# Designing a minibinder for an archaeal Lrp/AsnC family transcriptional regulator

Target sequence: MILKIYYRGYVLVRLKIIGKEWNVVDKLKGLKSTEAGEDWEITYATPTYGGWDLIIECSFTSLQELDKIVTYCRVDEDLSQWIEETLTLCGTKPNYPFE

Starting binder: MSRRERRLERARAFSAFMAALQAFLDELVEFGADYIFVIYDNDEEQTARVIDVDGDGDGETLTPDELVAALAEILERIRAS

Folding the sequences together gives this model.
């Protein structure tokens, strides 16, 4: 059996529209892969104070999976209208801190 | 360009960054070096930074074409050490 490698990523989000923070959280929290061969999920999502409006934490096995998460924010008919910009951060250390 | 077309172009640009970074990540696993990828995306620009965790800089802000060249240089340096 080959063990999968997991990576951790964060997506900082700035909104176009005041007051949609919890709507974004509701659309994203608990979202996870359903297709065979994929294994990603949104592990946490919350509004924040400061220069960014939300932070989204996710777990994934490839950058293509991370791409799907961020692309969903761009193409979903609601999220695309609410989200202005994203800053995506990903570390390259495999399986950290899952070990 | 329509609003829909702009969204699709941004999604395509983001996917190009992810593909380049994935190729780099595949090579990196063999060498054990640690980096942080930072990808910025808004209506006007999409840029990336590749930050060496053990380095003393914040990484250079790169366009898609610059990223490919920069990743090749980083890999060459890693392989030489």
């Amino acid at each position: 059996m080959i063990l999968k490698i997991y990576y951790r990523g964060y997506v900082l989000v700035r909104l176009k529209i005041i007051g949609k923070e919890w709507n974004v959280v509701d659309k994203l929290k608990g979202l996870k892969s359903t297709e065979a061969g994929e294994d990603w999920e949104i592990t946490y999502a919350t509004p924040t104070y400061g220069g960014w409006d939300l932070i989204i934490e996710c777990s994934f096995t490839s950058l293509q999976e991370l791409d799907k998460i961020v692309t969903y924010c761009r193409v979903d008919e609601d999220l695309s209208q609410w989200i202005e910009e994203t800053l995506t951060l990903c570390g390259t250390k495999p399986n950290y801190p899952f070990e | 360009m329509s609003r829909r077309e702009r969204r699709l172009e941004r999604a395509r640009a983001f996917s190009a960054f992810m593909a380049a970074l994935q190729a780099f990540l595949d090579e990196l696993v063999e060498f054990g070096a640690d980096y942080i990828f930072v990808i910025y995306d808004n209506d006007e620009e999409q840029t990336a930074r590749v930050i060496d965790v053990d380095g003393d800089g914040d990484g250079e802000t790169l366009t898609p074409d610059e990223l490919v060249a920069a990743l090749a240089e980083i890999l060459e340096r890693i392989r030489a050490s």

All structures and outcomes here are computational predictions assessed at the binding interface, and none has been measured.

## Helix 1 and the end of strand 1

Q: Binder L25, in helix 1, packs against target Y7, L63 and T92, while binder loop residue E44 has no steady contact. Would L25F/E44D hurt the predicted grip on the target?

A: No, it is predicted to improve it greatly, and this mutant becomes the parent. F25 keeps all three partners and also reaches target G91, while D44 stays out of contact. Binder V29 now packs on target Y7 and T92, and binder R7 hydrogen-bonds to target S80, although binder F37 leaves target L63 and binder D41 loses a backbone hydrogen bond to target R74. The aromatic ring plausibly fills this patch better than leucine, but the two substitutions arrive together, so neither can take sole credit.

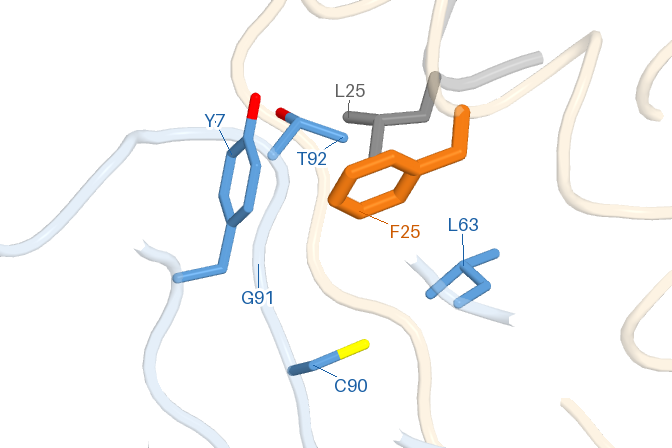
L25F beside target Y7, L63, C90, G91 and T92, with the old side chain gray, the new one orange and target residues blue. The close-ups each come from a single predicted structure, whose polar contacts are dashed; the text follows the consensus of the predictions, so the two can differ.

Q: Binder D41, in strand 1, forms a salt bridge with target R74 and pairs its backbone with target T86. Is predicted binding lower or higher after D41E?

A: Lower, so the parent stays. E41 keeps both interactions, packs on target V70 and T86, and adds hydrogen bonds to T86. These contacts do not explain the decline. The longer side chain may be awkward to accommodate in this particular parent.

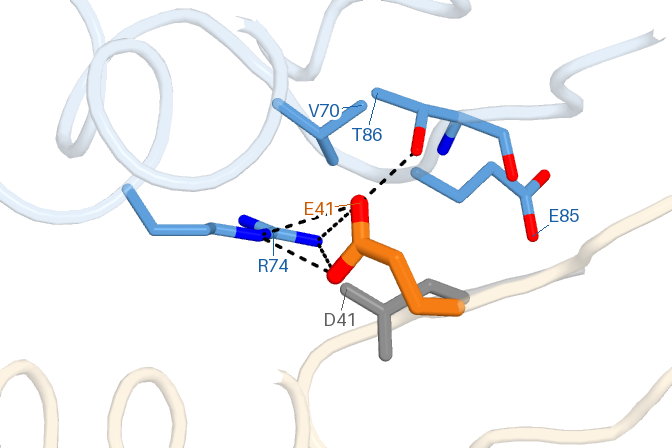
D41E with target V70, R74, E85 and T86.

Q: Binder N42, in the loop after strand 1, packs on target E85 and makes a backbone hydrogen bond to target R74. How does predicted affinity change with N42H?

A: It falls sharply, and the mutant is set aside. H42 holds no steady contact. Its neighbors suffer too: binder Y40 stops packing on target E85, and binder D43 loses its salt bridge to target K16. Asparagine suits tight turns, and the bulkier histidine ring may push this loop out of position.

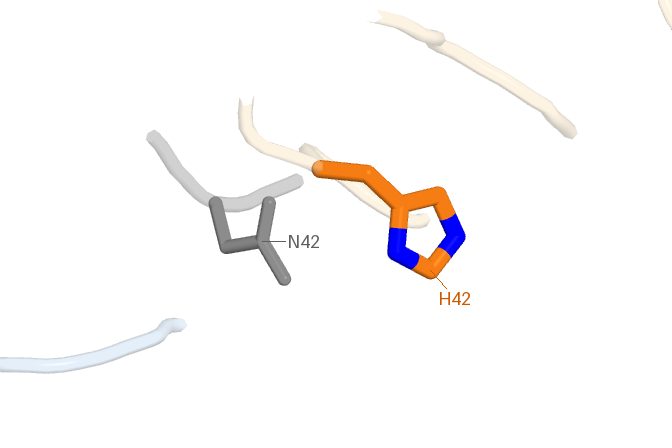
N42H, with the old binder laid onto the new pose and no target residue near enough to draw.

## Helix 1 and its passage into strand 1

Q: Binder L21, in helix 1, only grazes target L63. Would L21N weaken the modelled grip?

A: Yes, the predicted loss is large, and the parent is kept. N21 grazes L63 just as leucine does, so the contacts offer no explanation. Asparagine is a poor helix former, and its polar amide may unsettle the binder's own packing here.

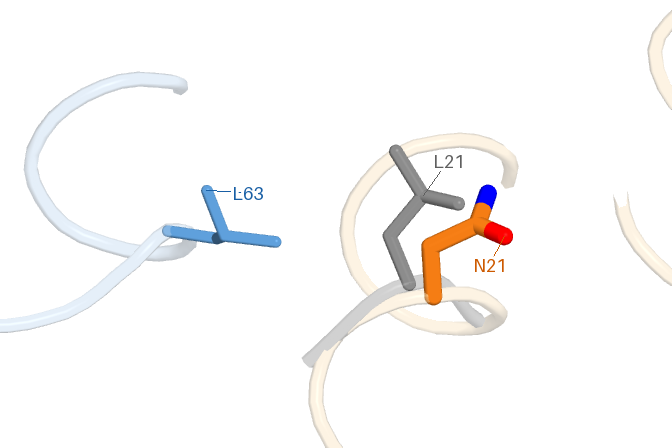
L21N next to target L63.

Q: Binder V29, in helix 1, rests on target Y7 and T92. Is computed binding lower or higher after V29I?

A: Lower, and valine stays. I29 touches the same two residues, and binder F37 regains its packing on target L63, so the contacts do not account for the result. One inference is that the site has little room for an extra methyl group.

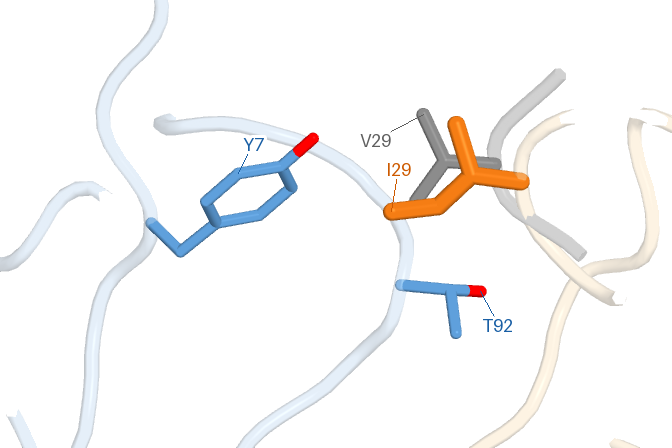
V29I with target Y7 and T92.

Q: Binder loop residue A33 makes a backbone hydrogen bond to target T92, and binder V38, in strand 1, packs on target L87 and L89. What does A33N/V38E do to predicted affinity?

A: Predicted affinity falls, and neither substitution is kept. N33 preserves the backbone bond, while E38 touches L89 but loses L87. A carboxylate is a poor partner for two leucines, which makes V38E the likelier cause, though it is not tested alone.

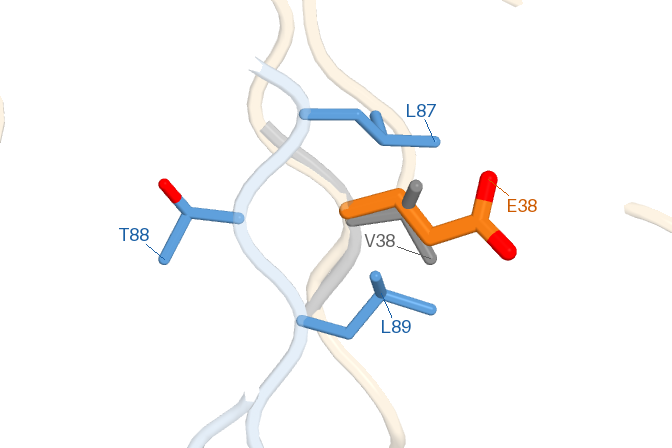
V38E with target L87, T88 and L89.

Q: Binder F25 covers target Y7, L63, G91 and T92, and binder I36, in strand 1, brushes target C90 and G91. Would F25L/I36F hurt predicted binding?

A: Yes, it is expected to weaken binding greatly, so the parent stands. F36 packs on target L89, C90 and G91, but L25 no longer reaches G91. Binder V29 loses target Y7 and T92, and binder A33 loses its bond to T92. Removing the ring at 25, adding one at 36, or both may loosen the end of the helix from the target.

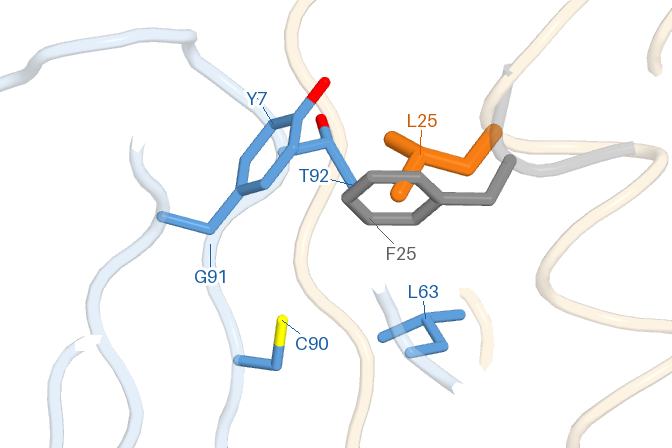
F25L with target Y7, L63, C90, G91 and T92.

Q: In helix 1, binder A11 lies at the edge of contact with target T71 and V75, and binder V29 packs on target Y7 and T92. Is predicted binding lower or higher after A11L/V29L?

A: Much lower, and the mutant is dropped. The model cannot place this binder reliably, so there are no new contacts to interpret. Both substitutions add bulk to the face of the helix that meets the target. Crowding would agree with the V29I result, but either position could be responsible.

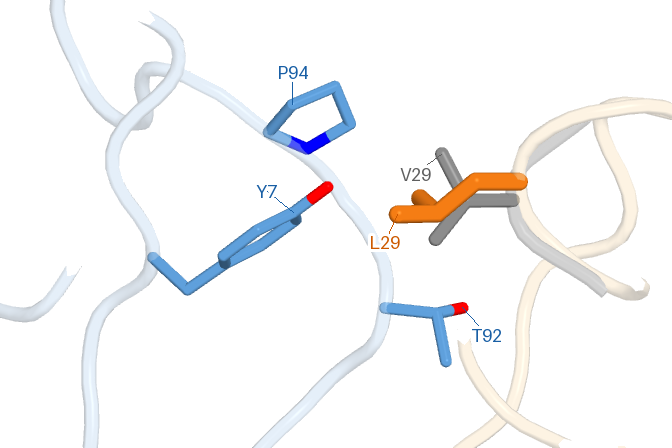
V29L with target Y7, T92 and P94.

Q: Binder A33, in the loop between helix 1 and strand 1, hydrogen-bonds to target T92 through its backbone. How does predicted affinity respond to A33S?

A: It holds steady, and the parent is retained. S33 keeps the bond, and binder G32 gains a backbone hydrogen bond to target K93 with no clear benefit. Alanine, asparagine and serine all make the T92 bond, which suggests that this position works mainly through its backbone.

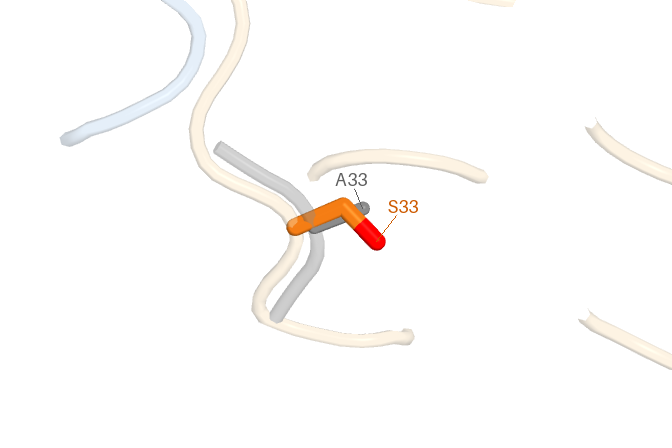
A33S, with no target residue close enough to be shown.

Q: Binder F25 sits against target Y7, L63, G91 and T92, while binder loop residue E45 has no lasting contact. Would F25L/E45G cost the binder any of its predicted grip?

A: Yes, a great deal in the model, and the parent is unchanged. L25 again misses target G91, and G45 makes no steady contact. Binder V29 loses target T92, and binder R7 loses its hydrogen bond to target S80. Both mutants that restore leucine at 25 fare much worse, which points toward phenylalanine. Each carries a second substitution, however, and here glycine could make the loop too flexible.

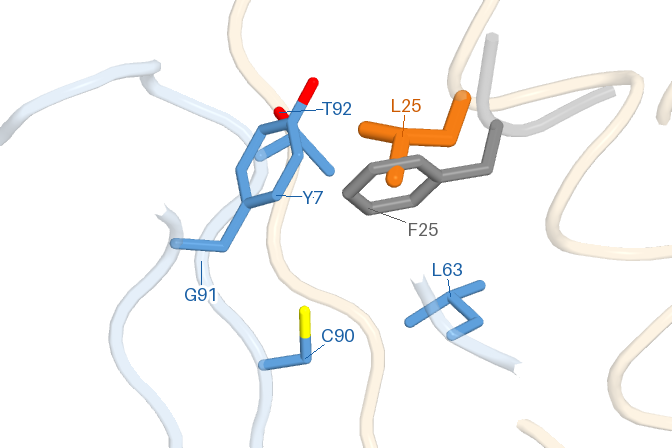
F25L among target Y7, L63, C90, G91 and T92.

## Strand 1 and the acidic loop

Q: Binder Y40 packs on target W52, E85 and L87 and hydrogen-bonds to E85. Binder D41 has its salt bridge to target R74 and backbone pairing with target T86. Is modelled binding lower or higher after Y40K/D41N?

A: Far lower, so both original residues stay. K40 forms a salt bridge with target E85 and still touches L87, but loses W52. N41 hydrogen-bonds to target D67 and, through its backbone, to R74, yet loses both the salt bridge and the T86 pairing. The new polar contacts apparently cannot replace the aromatic packing and the anchored strand end, though the two effects cannot be separated.

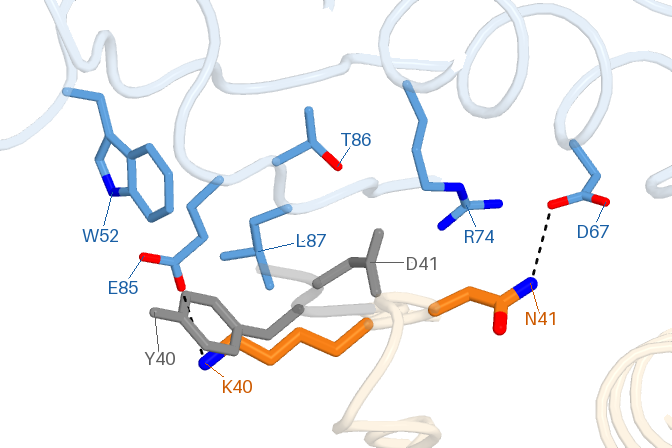
Y40K/D41N with target W52, D67, R74, E85, T86 and L87.

Q: Binder loop residue D43 forms salt bridges with target K16 and R74. What change in predicted affinity follows D43E?

A: Predicted affinity falls, and aspartate is retained. E43 loses both bridges and merely skims target E84. New contacts from binder R10 and D41 to target R74 do not make up the difference. The charge is the same, so the extra methylene probably carries the carboxylate away from its two positive partners.

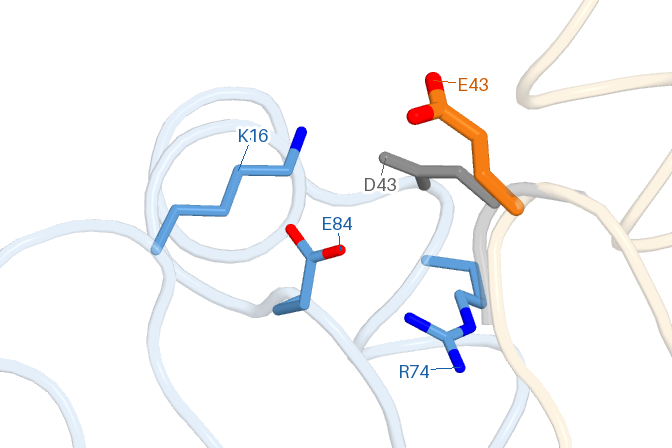
D43E with target K16, R74 and E84.

## Helix 1 and the two strands

Q: Binder A23, in helix 1, has no steady contact with the target. Would A23P hurt the predicted grip?

A: No, it is predicted to improve it, and this mutant becomes the parent. P23 also stays out of contact, while binder D41 recovers its backbone hydrogen bond to target R74. Proline usually disrupts a helix. A small bend might seat this one better, but the contacts do not show why a gain arises from this position.

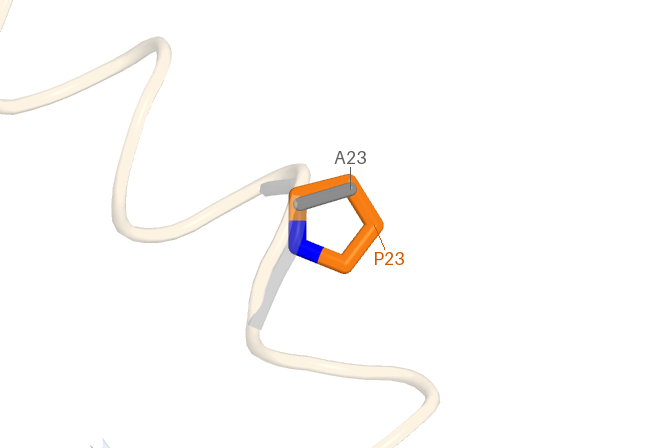
A23P, with no target residue within drawing range.

Q: Binder D41 now holds target R74 by both a salt bridge and a backbone hydrogen bond, and pairs with target T86. Binder Q46, in strand 2, has no steady contact. Is predicted binding lower or higher after D41E/Q46L?

A: Neither; it is essentially the same, and the A23P parent stays. E41 keeps these interactions and adds packing on R74, while L46 remains out of contact. Binder A11 and F14 lose target T71. D41E alone lowers predicted binding in the earlier parent, so its cost may depend on the surrounding sequence.

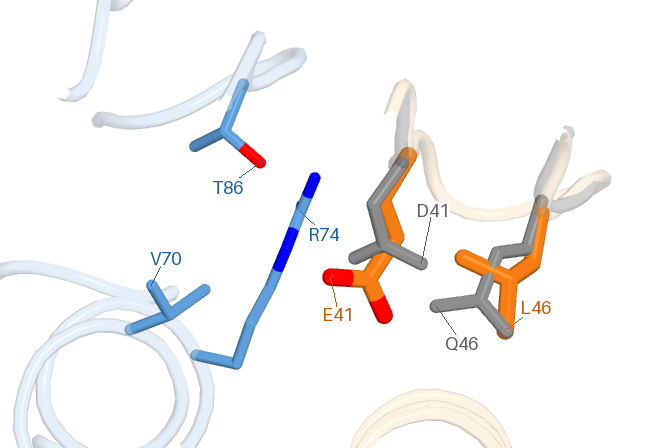
D41E/Q46L, shown with target V70, R74 and T86.

Q: Binder D41 engages target R74 and T86, and binder E45 has no stable partner on the target. How does predicted affinity change with D41E/E45S?

A: It holds steady, and the mutant is not carried forward. E41 again keeps aspartate's interactions and packs on R74, and S45 makes no steady contact. Binder L21 gains target L63, while binder M18 loses target L66 and binder Q22 loses its bond to the backbone of target Q64. Glutamate seems able to supply the charge at 41 without offering an advantage.

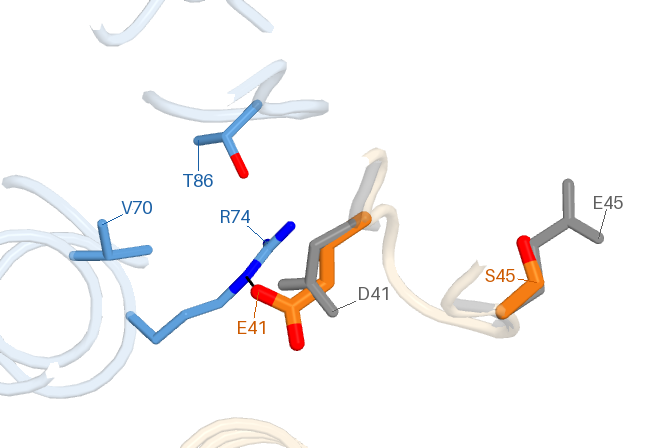
D41E/E45S, shown with target V70, R74 and T86.

Q: Binder L21 lightly touches target L63, and binder I39, in strand 1, pairs its backbone with target T88. Would L21T/I39F weaken the computed grip?

A: No, predicted binding should hold steady, and the parent remains. T21 packs on L63, and F39 keeps the backbone pairing. Binder L8 gains target V75, while binder Y40 loses target W52. Unlike asparagine, threonine has a methyl group that may preserve some nonpolar packing at 21, so polarity alone may not explain the L21N result. Compensation by F39 is also possible.

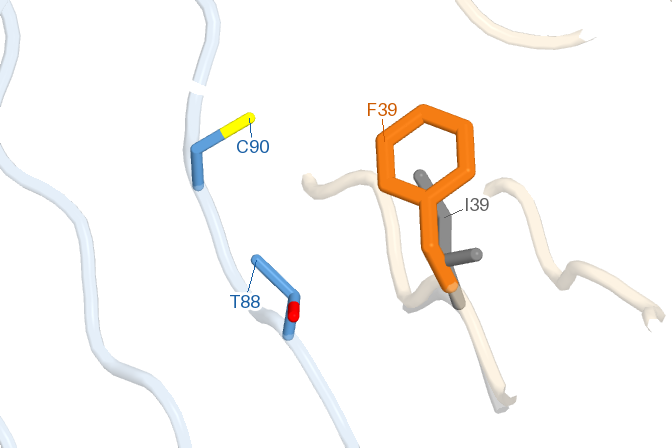
I39F with target T88 and C90.

## The whole interface

The best design is L25F/E44D/A23P. Its interface is modelled with confidence, and it is predicted to bind far better than the starting binder.

Final sequence: MSRRERRLERARAFSAFMAALQPFFDELVEFGADYIFVIYDNDDEQTARVIDVDGDGDGETLTPDELVAALAEILERIRAS

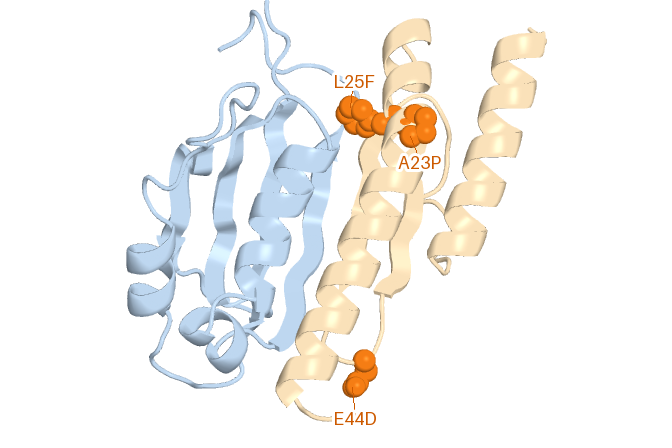
The final complex, with the target pale blue, the binder pale orange and the side chains that differ from the start as orange spheres.

The predictions favor a binder that lays a helix across the target and pairs a strand with it. On the helix, binder F14 and M18 provide nonpolar packing over the target's L63 to T71 stretch, with hydrogen bonds from binder R7, S15 and Q22. An aromatic residue at binder position 25 and a compact valine at 29 appear to suit the patch around target Y7 and T92. Proline at 23 helps for reasons that remain unclear.

On the strand, the backbones of binder Y35, F37, I39 and D41 pair with target T92, C90, T88 and T86. The models favor a nonpolar residue at binder position 38 against target L87 and L89, and tyrosine at 40 against target W52, E85 and L87. Beyond that, they favor an acid at binder position 41 for target R74, asparagine at 42, and the short aspartate at 43 for target K16 and R74.

The predictions argue against asparagine at binder position 21, extra bulk at 29, histidine at 42 and a longer acid at 43. From paired substitutions, they also caution against leucine at 11 or 25, a charge at 38, and giving up Y40 and D41 together. Added contacts alone are a poor guide, since several mutants gain them with no rise in predicted affinity.